Scientist: The target is thioredoxin from Bacillaceae: MQEIDNKSAGHELEEQNIGLTYIHTPFCGTCHLARKMLTTIEVMYNRELFKECNASLHPDLMKTYQIKSVPCLLVTHHGEIVEKIYAFHSVPFMYDKLSEYVKK

The starting nanobody, numbered sequentially, is: QVQLQESGGGSVQAGGSLTLSCAASGYTNPVESSGWFRQAPGKENEGVAAIRLSLGSTTYADSVKGRFTISRDNAKDTVYLRMNSLKPEDTAIYYCASEEPTEDGAGLDLYWGQGTQVTVSS

Here is the predicted structure of the unmutated complex.
């Protein structure tokens, strides 16, 4: 899972048709589990799907998208919020959530 | 509700020292971690120092190792960054940040200060 660059983060999100940004911090224990769920989904699709973002390094991005806690999966369409997912219940749950954004 | 307030910024000559403070208002117990971050003009944000409060472990950016020290006064809910041997390249806006467990324990709530300016003249 590739880290989003602070310098280009806003521009990268605005260029993407559907953006899937995993937001975390290094000391977040539950973020470790959420990451495993998302990497499992990438294996299921046989594709790289997610960018990751260390929230502590991106305060302006967190303010712009009103992200107050981690873990969070931010779904955007050309930089506009579609959904903010804070509940990482299970791989099946997350797979169903993402199925409308991720097409074969 | 946690609020973070930085203080101690200002102007200093190269080789000088400053100590930054980050005071939490309200009760912030338990806090998982706190850290200092900076953004120099035209540069990306970088981590400077962090402390994991339960373990007392610290980390530093390579550029500040041996010159900067992060510490905490548990009684005052205040995190400090003592900056010695300051260089012009240390000129930046310095932010503190902290993380607390969410009420349900499923994640961490994030807090940032407003930033404090540090200017180091040659």

All structures and outcomes here are computed predictions, not assay measurements.

What does S33A/L108V, in the binder's CDR1 and CDR3, do?

Colleague: It is a better predicted binder and becomes the parent. A33 still lies against target F27, while V108 keeps the contact with target C28 and the backbone hydrogen bond to V70. Binder W112 gains a contact with target S56. Small nonpolar side chains may fit well here, but neither mutation is tested alone.

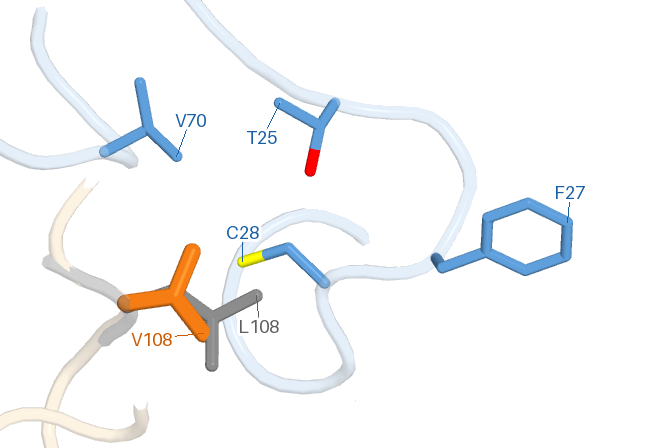
L108V beside target T25, F27, C28 and V70, with the old side chain gray, the new one orange and target residues blue. The close-ups each come from a single predicted structure, whose polar contacts are dashed; the text counts only contacts that most of the models share.

Scientist: And E99F/A106R, both in CDR3?

Colleague: This mutant ranks far higher and is the new parent. Binder E99 hydrogen-bonded to target T25, whereas F99 rests against T25, F27 and S56. Position 106 keeps its backbone bond to target T30. Replacing a partly buried charge with an aromatic ring plausibly helps, though the two mutations share the result.

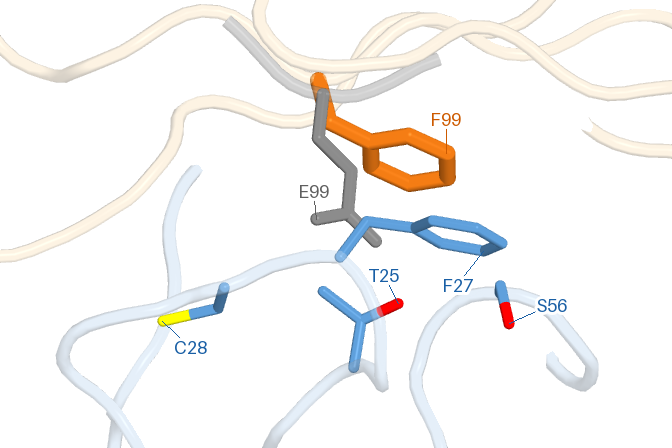
E99F with target T25, F27, C28 and S56.

Scientist: What about E103A/R106L, in the same loop?

Colleague: It ranks about level, so the parent stays. Binder position 103 has no consistent target contact either way, and L106 still bonds to target T30 through its backbone. That suggests the arginine side chain is dispensable.

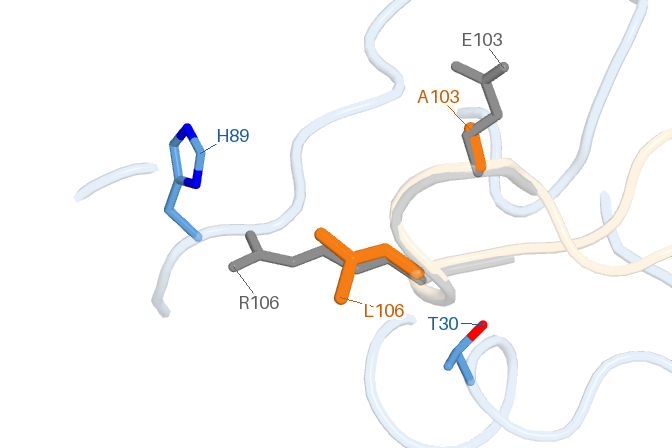
R106L and E103A with target T30 and H89.

Scientist: How does R106Q/L110F, also in CDR3, fare?

Colleague: It is a much poorer predicted binder. Binder L110 sits against target M62, K68 and V70, and phenylalanine reaches A55, I67 and S69 as well. However, binder F99 loses target S56 and binder W112 loses A55. Q106 keeps its backbone bond, so I suspect the larger ring crowds its neighbours.

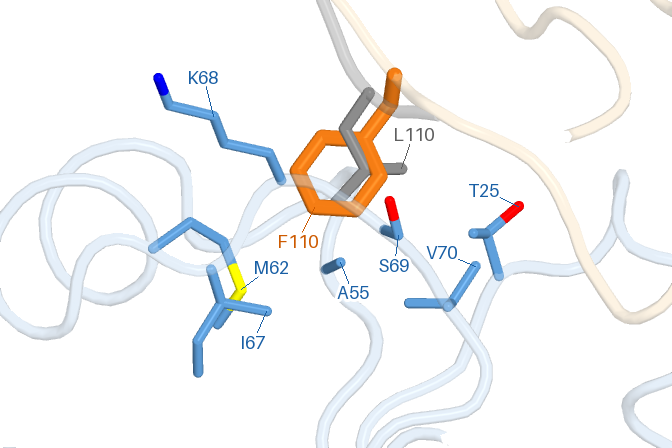
L110F among target T25, A55, M62, I67, K68, S69 and V70.

Scientist: What happens with E32G/F99W, in CDR1 and CDR3?

Colleague: The mutant ranks far lower, with no reliable binding pose. Binder E32 only grazed target F27, while F99 filled the space by T25, F27 and S56. Tryptophan may be too big there, and glycine may loosen CDR1.

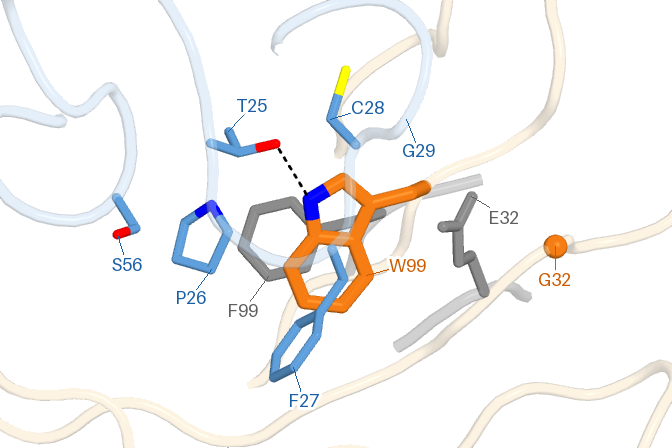
F99W and E32G with target T25, P26, F27, C28, G29 and S56.

Scientist: And R52I/F99Y, in CDR2 and CDR3?

Colleague: That also ranks far below the parent. Binder I52 still touches target F27 but cannot make arginine's hydrogen bond to the P26 backbone. Y99 keeps target T25 and F27 and now hydrogen-bonds to S56. The bond lost at 52 or the cost of burying a hydroxyl could be responsible.

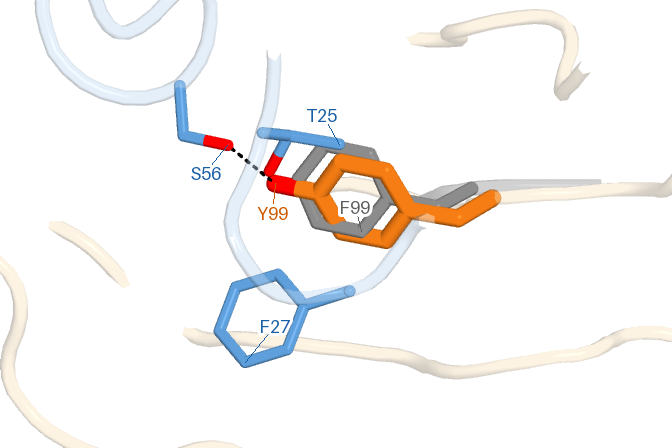
F99Y with target T25, F27 and S56.

Scientist: What does N29L/D109N do, in CDR1 and CDR3?

Colleague: It ranks higher and takes over as the parent. The contacts don't explain why: binder position 29 has no steady partner before or after, and N109 skims target K68 and S69 just as aspartate did.

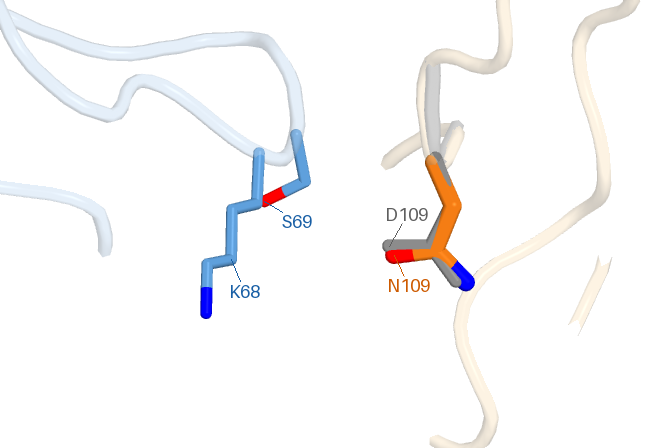
D109N near target K68 and S69.

Scientist: How about R52M/V108D, in CDR2 and CDR3?

Colleague: This is a far poorer predicted binder. Binder M52 keeps target F27 but loses the bond to P26. D108 retains valine's contacts with target C28 and V70, yet puts a charge in largely nonpolar surroundings, which is probably costly.

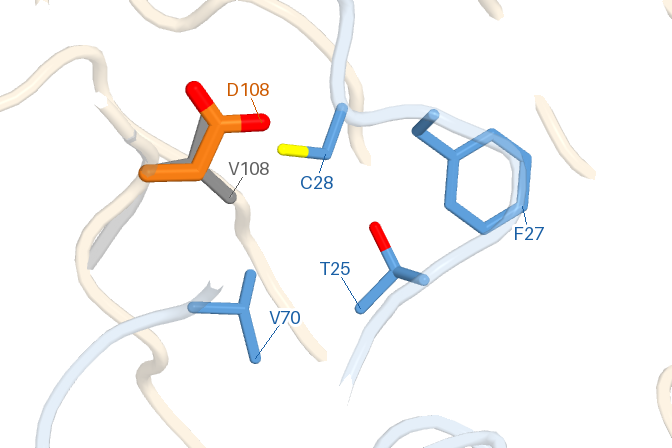
V108D with target T25, F27, C28 and V70.

Scientist: And G105V/N109R, within CDR3?

Colleague: It ranks much lower. Both positions still only brush the target, 105 at T30 and 109 at K68 and S69. But binder L110 loses target M62 and its backbone bond to K68, and binder Y95 loses its bond to the S56 backbone. Replacing flexible glycine, or placing arginine near a lysine, may shift the loop.

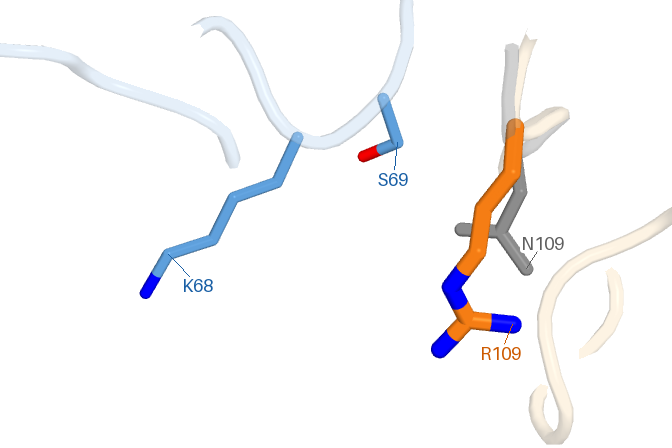
N109R near target K68 and S69.

Scientist: What comes of T102L/V108I, in that loop too?

Colleague: The mutant is a poorer predicted binder. Binder L102 settles against target S69, which threonine hardly reached, and I108 adds packing with F27 and V70. Meanwhile binder L110 loses target M62, so the added bulk may displace an existing contact.

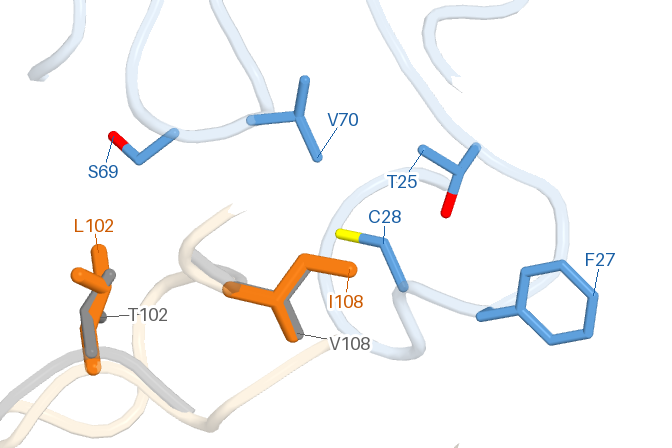
V108I and T102L with target T25, F27, C28, S69 and V70.

Scientist: What about F99I/V108L, again in CDR3?

Colleague: It ranks far lower, and no pose is predicted with confidence. Leucine at binder position 108 was compatible with a pose in the starting design, so suspicion falls on isoleucine, which may not replace a flat ring against target F27.

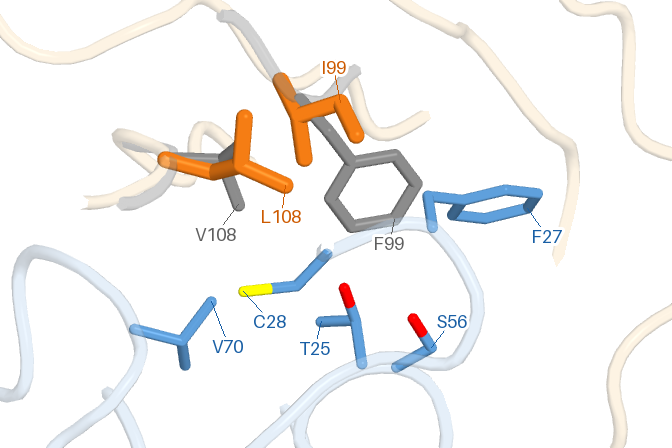
V108L and F99I with target T25, F27, C28, S56 and V70.

Scientist: And the CDR3 pair F99N/T102Y?

Colleague: Predicted binding is much poorer, again without a dependable pose. Small, polar asparagine probably cannot reproduce the ring's packing on target T25, F27 and S56. Tyrosine also adds bulk where threonine grazed target S69.

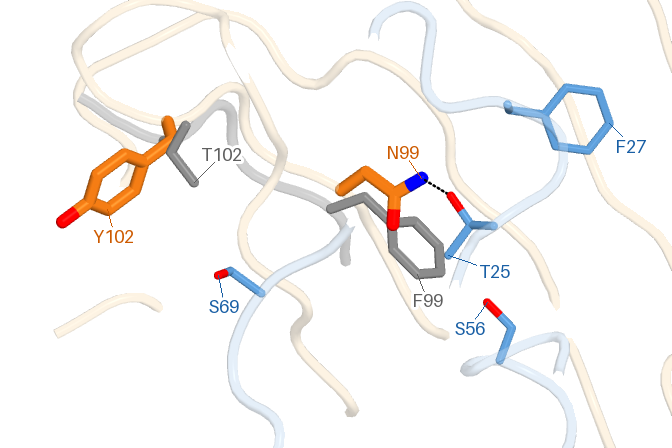
F99N and T102Y with target T25, F27, S56 and S69.

Scientist: How does R52L/F99W, in CDR2 and CDR3, compare?

Colleague: It ranks far below the parent, and its placement is uncertain. Leucine cannot supply arginine's bond to target P26, and tryptophan enlarges the ring beside F27, so both mutations could disturb the same target loop.

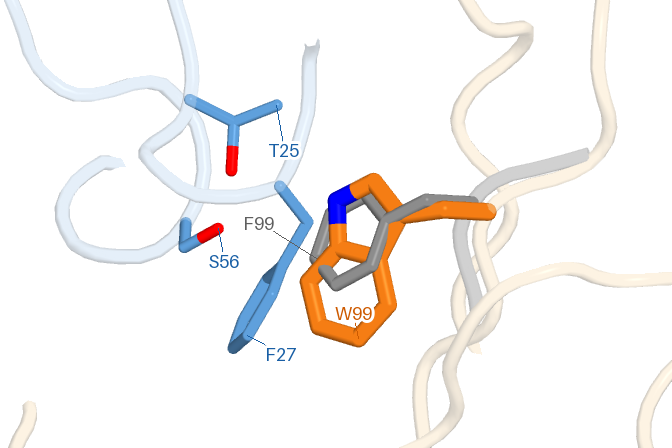
F99W with target T25, F27 and S56.

Scientist: What if the mutant is F99W/R106V?

Colleague: It too is a far poorer predicted binder with no trustworthy pose. Binder position 106 held target T30 through its backbone with alanine, arginine, leucine and glutamine. Tryptophan, common to three mutants without a pose, is the likelier cause.

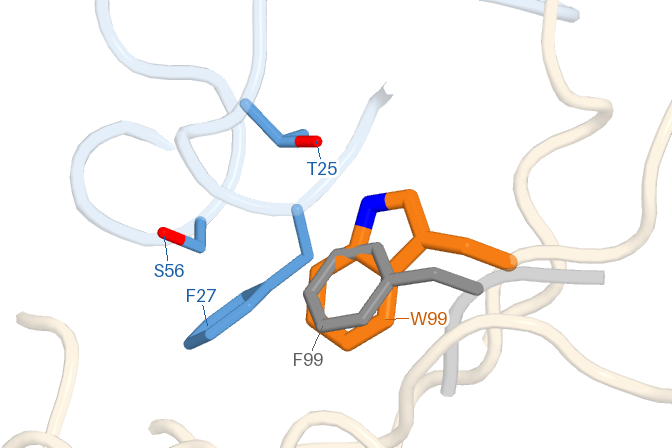
F99W beside target T25, F27 and S56.

Scientist: And G105A/L110W, in CDR3?

Colleague: That ranks much lower and yields no convincing pose. Binder L110 nestled among target M62, K68, S69 and V70, where tryptophan may not fit. Losing the glycine near target T30 could also strain the loop.

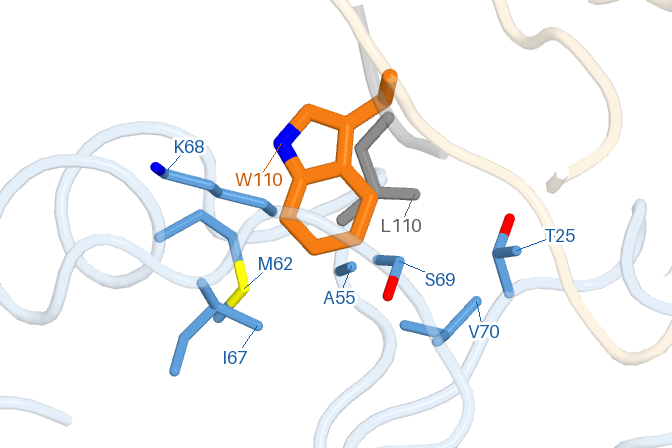
L110W among target T25, A55, M62, I67, K68, S69 and V70.

Scientist: What does F99M/V108S do to that loop?

Colleague: The mutant ranks far lower. Binder M99 keeps target T25 and F27 but misses S56. S108 keeps the backbone bond to target V70 but leaves C28. Framework F37 and N45 also lose a contact and a hydrogen bond, respectively, with target L57, suggesting that the binder shifts as its packing thins.

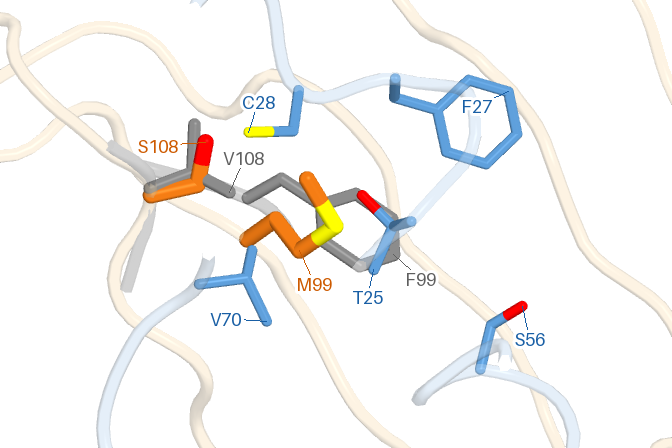
V108S and F99M with target T25, F27, C28, S56 and V70.

Scientist: How about A33R/L110V, in CDR1 and CDR3?

Colleague: It is a much poorer predicted binder. Binder V110 keeps the backbone bond to target K68 but none of leucine's packing. R33 still touches target F27, while binder R52 loses both F27 and P26, perhaps pushed aside by a second long, positive side chain.

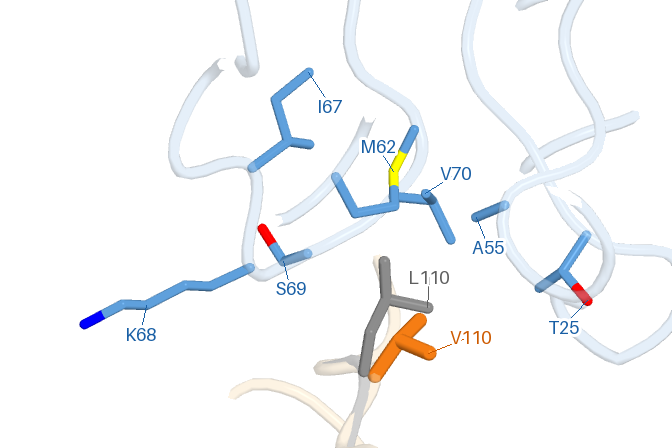
L110V with target T25, A55, M62, I67, K68, S69 and V70.

Scientist: And V108I/L110V, both in CDR3?

Colleague: This ranks far lower as well. Binder I108 makes the same contacts as valine, but V110 again loses its packing, and R52 loses its bond to target P26. Valine looks too short for position 110.

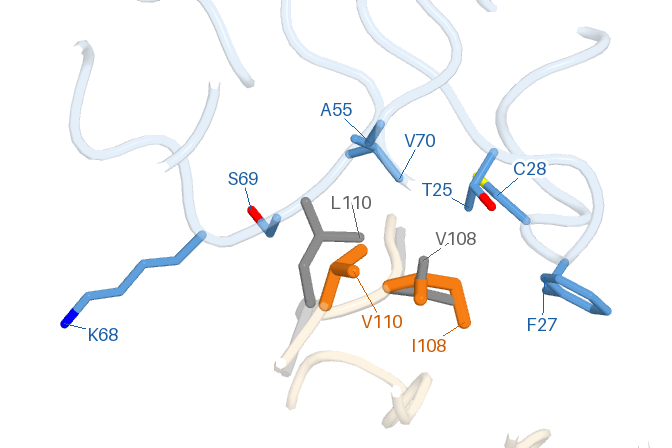
L110V and V108I with target T25, F27, C28, A55, K68, S69 and V70.

Scientist: What happens with A33G/G107L, in CDR1 and CDR3?

Colleague: The mutant ranks much lower, with no credible pose. Glycine at 33 removes the methyl group that met target F27. Binder G107 passed close to target C28, T30, V70 and P71, where leucine probably lacks room.

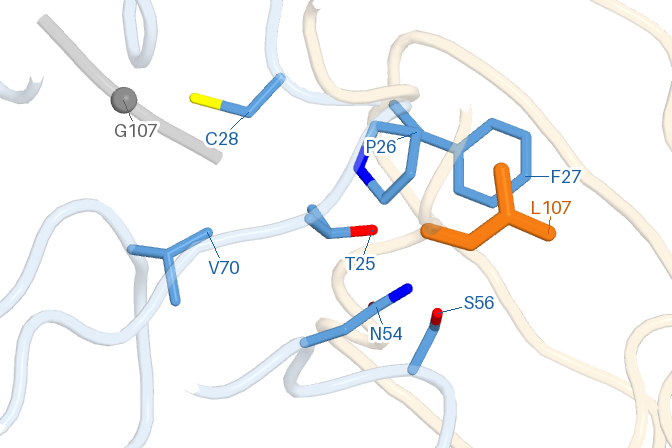
G107L, laid onto the parent's pose, with target T25, P26, F27, C28, N54, S56 and V70.

Scientist: Which design is best overall?

Colleague: The one carrying N29L/S33A/E99F/A106R/L108V/D109N. It ranks far above the start and has a confidently predicted interface: QVQLQESGGGSVQAGGSLTLSCAASGYTLPVEASGWFRQAPGKENEGVAAIRLSLGSTTYADSVKGRFTISRDNAKDTVYLRMNSLKPEDTAIYYCASFEPTEDGRGVNLYWGQGTQVTVSS

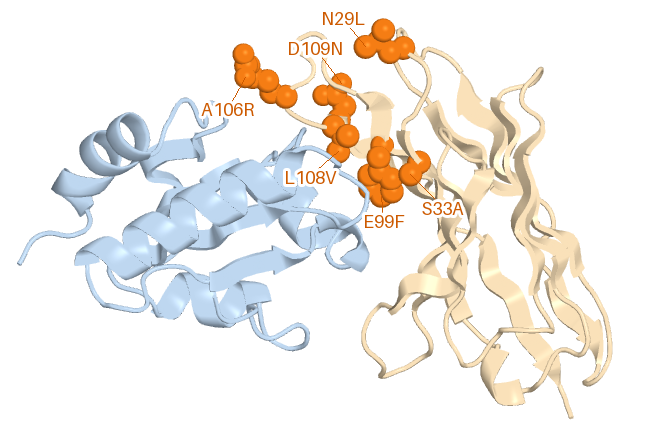
The final complex, with the target pale blue, the binder pale orange and side chains that differ from the start as orange spheres.

Scientist: So what does this target want from a binder?

Colleague: The predictions favor enclosing target F27 with a phenylalanine at binder position 99, small residues at 33 and 50, and R52, which also bonds to the P26 backbone. They favor a CDR3 whose backbone bonds to target T30, V70 and K68, with compact, nonpolar valine at 108 and mid-sized leucine at 110. In the framework, F37, N45, Y95 and W112 cover the target's helical patch from A55 to P59. Positions 103 and 106 appear more tolerant.

Because the mutations come in pairs, individual preferences remain inferences. Still, the predictions argue against replacing F99, R52 or the glycines at 105 and 107, making 108 polar or charged, and enlarging or shortening 110. Extra contacts at one position do not ensure better predicted binding, especially when its neighbours lose theirs.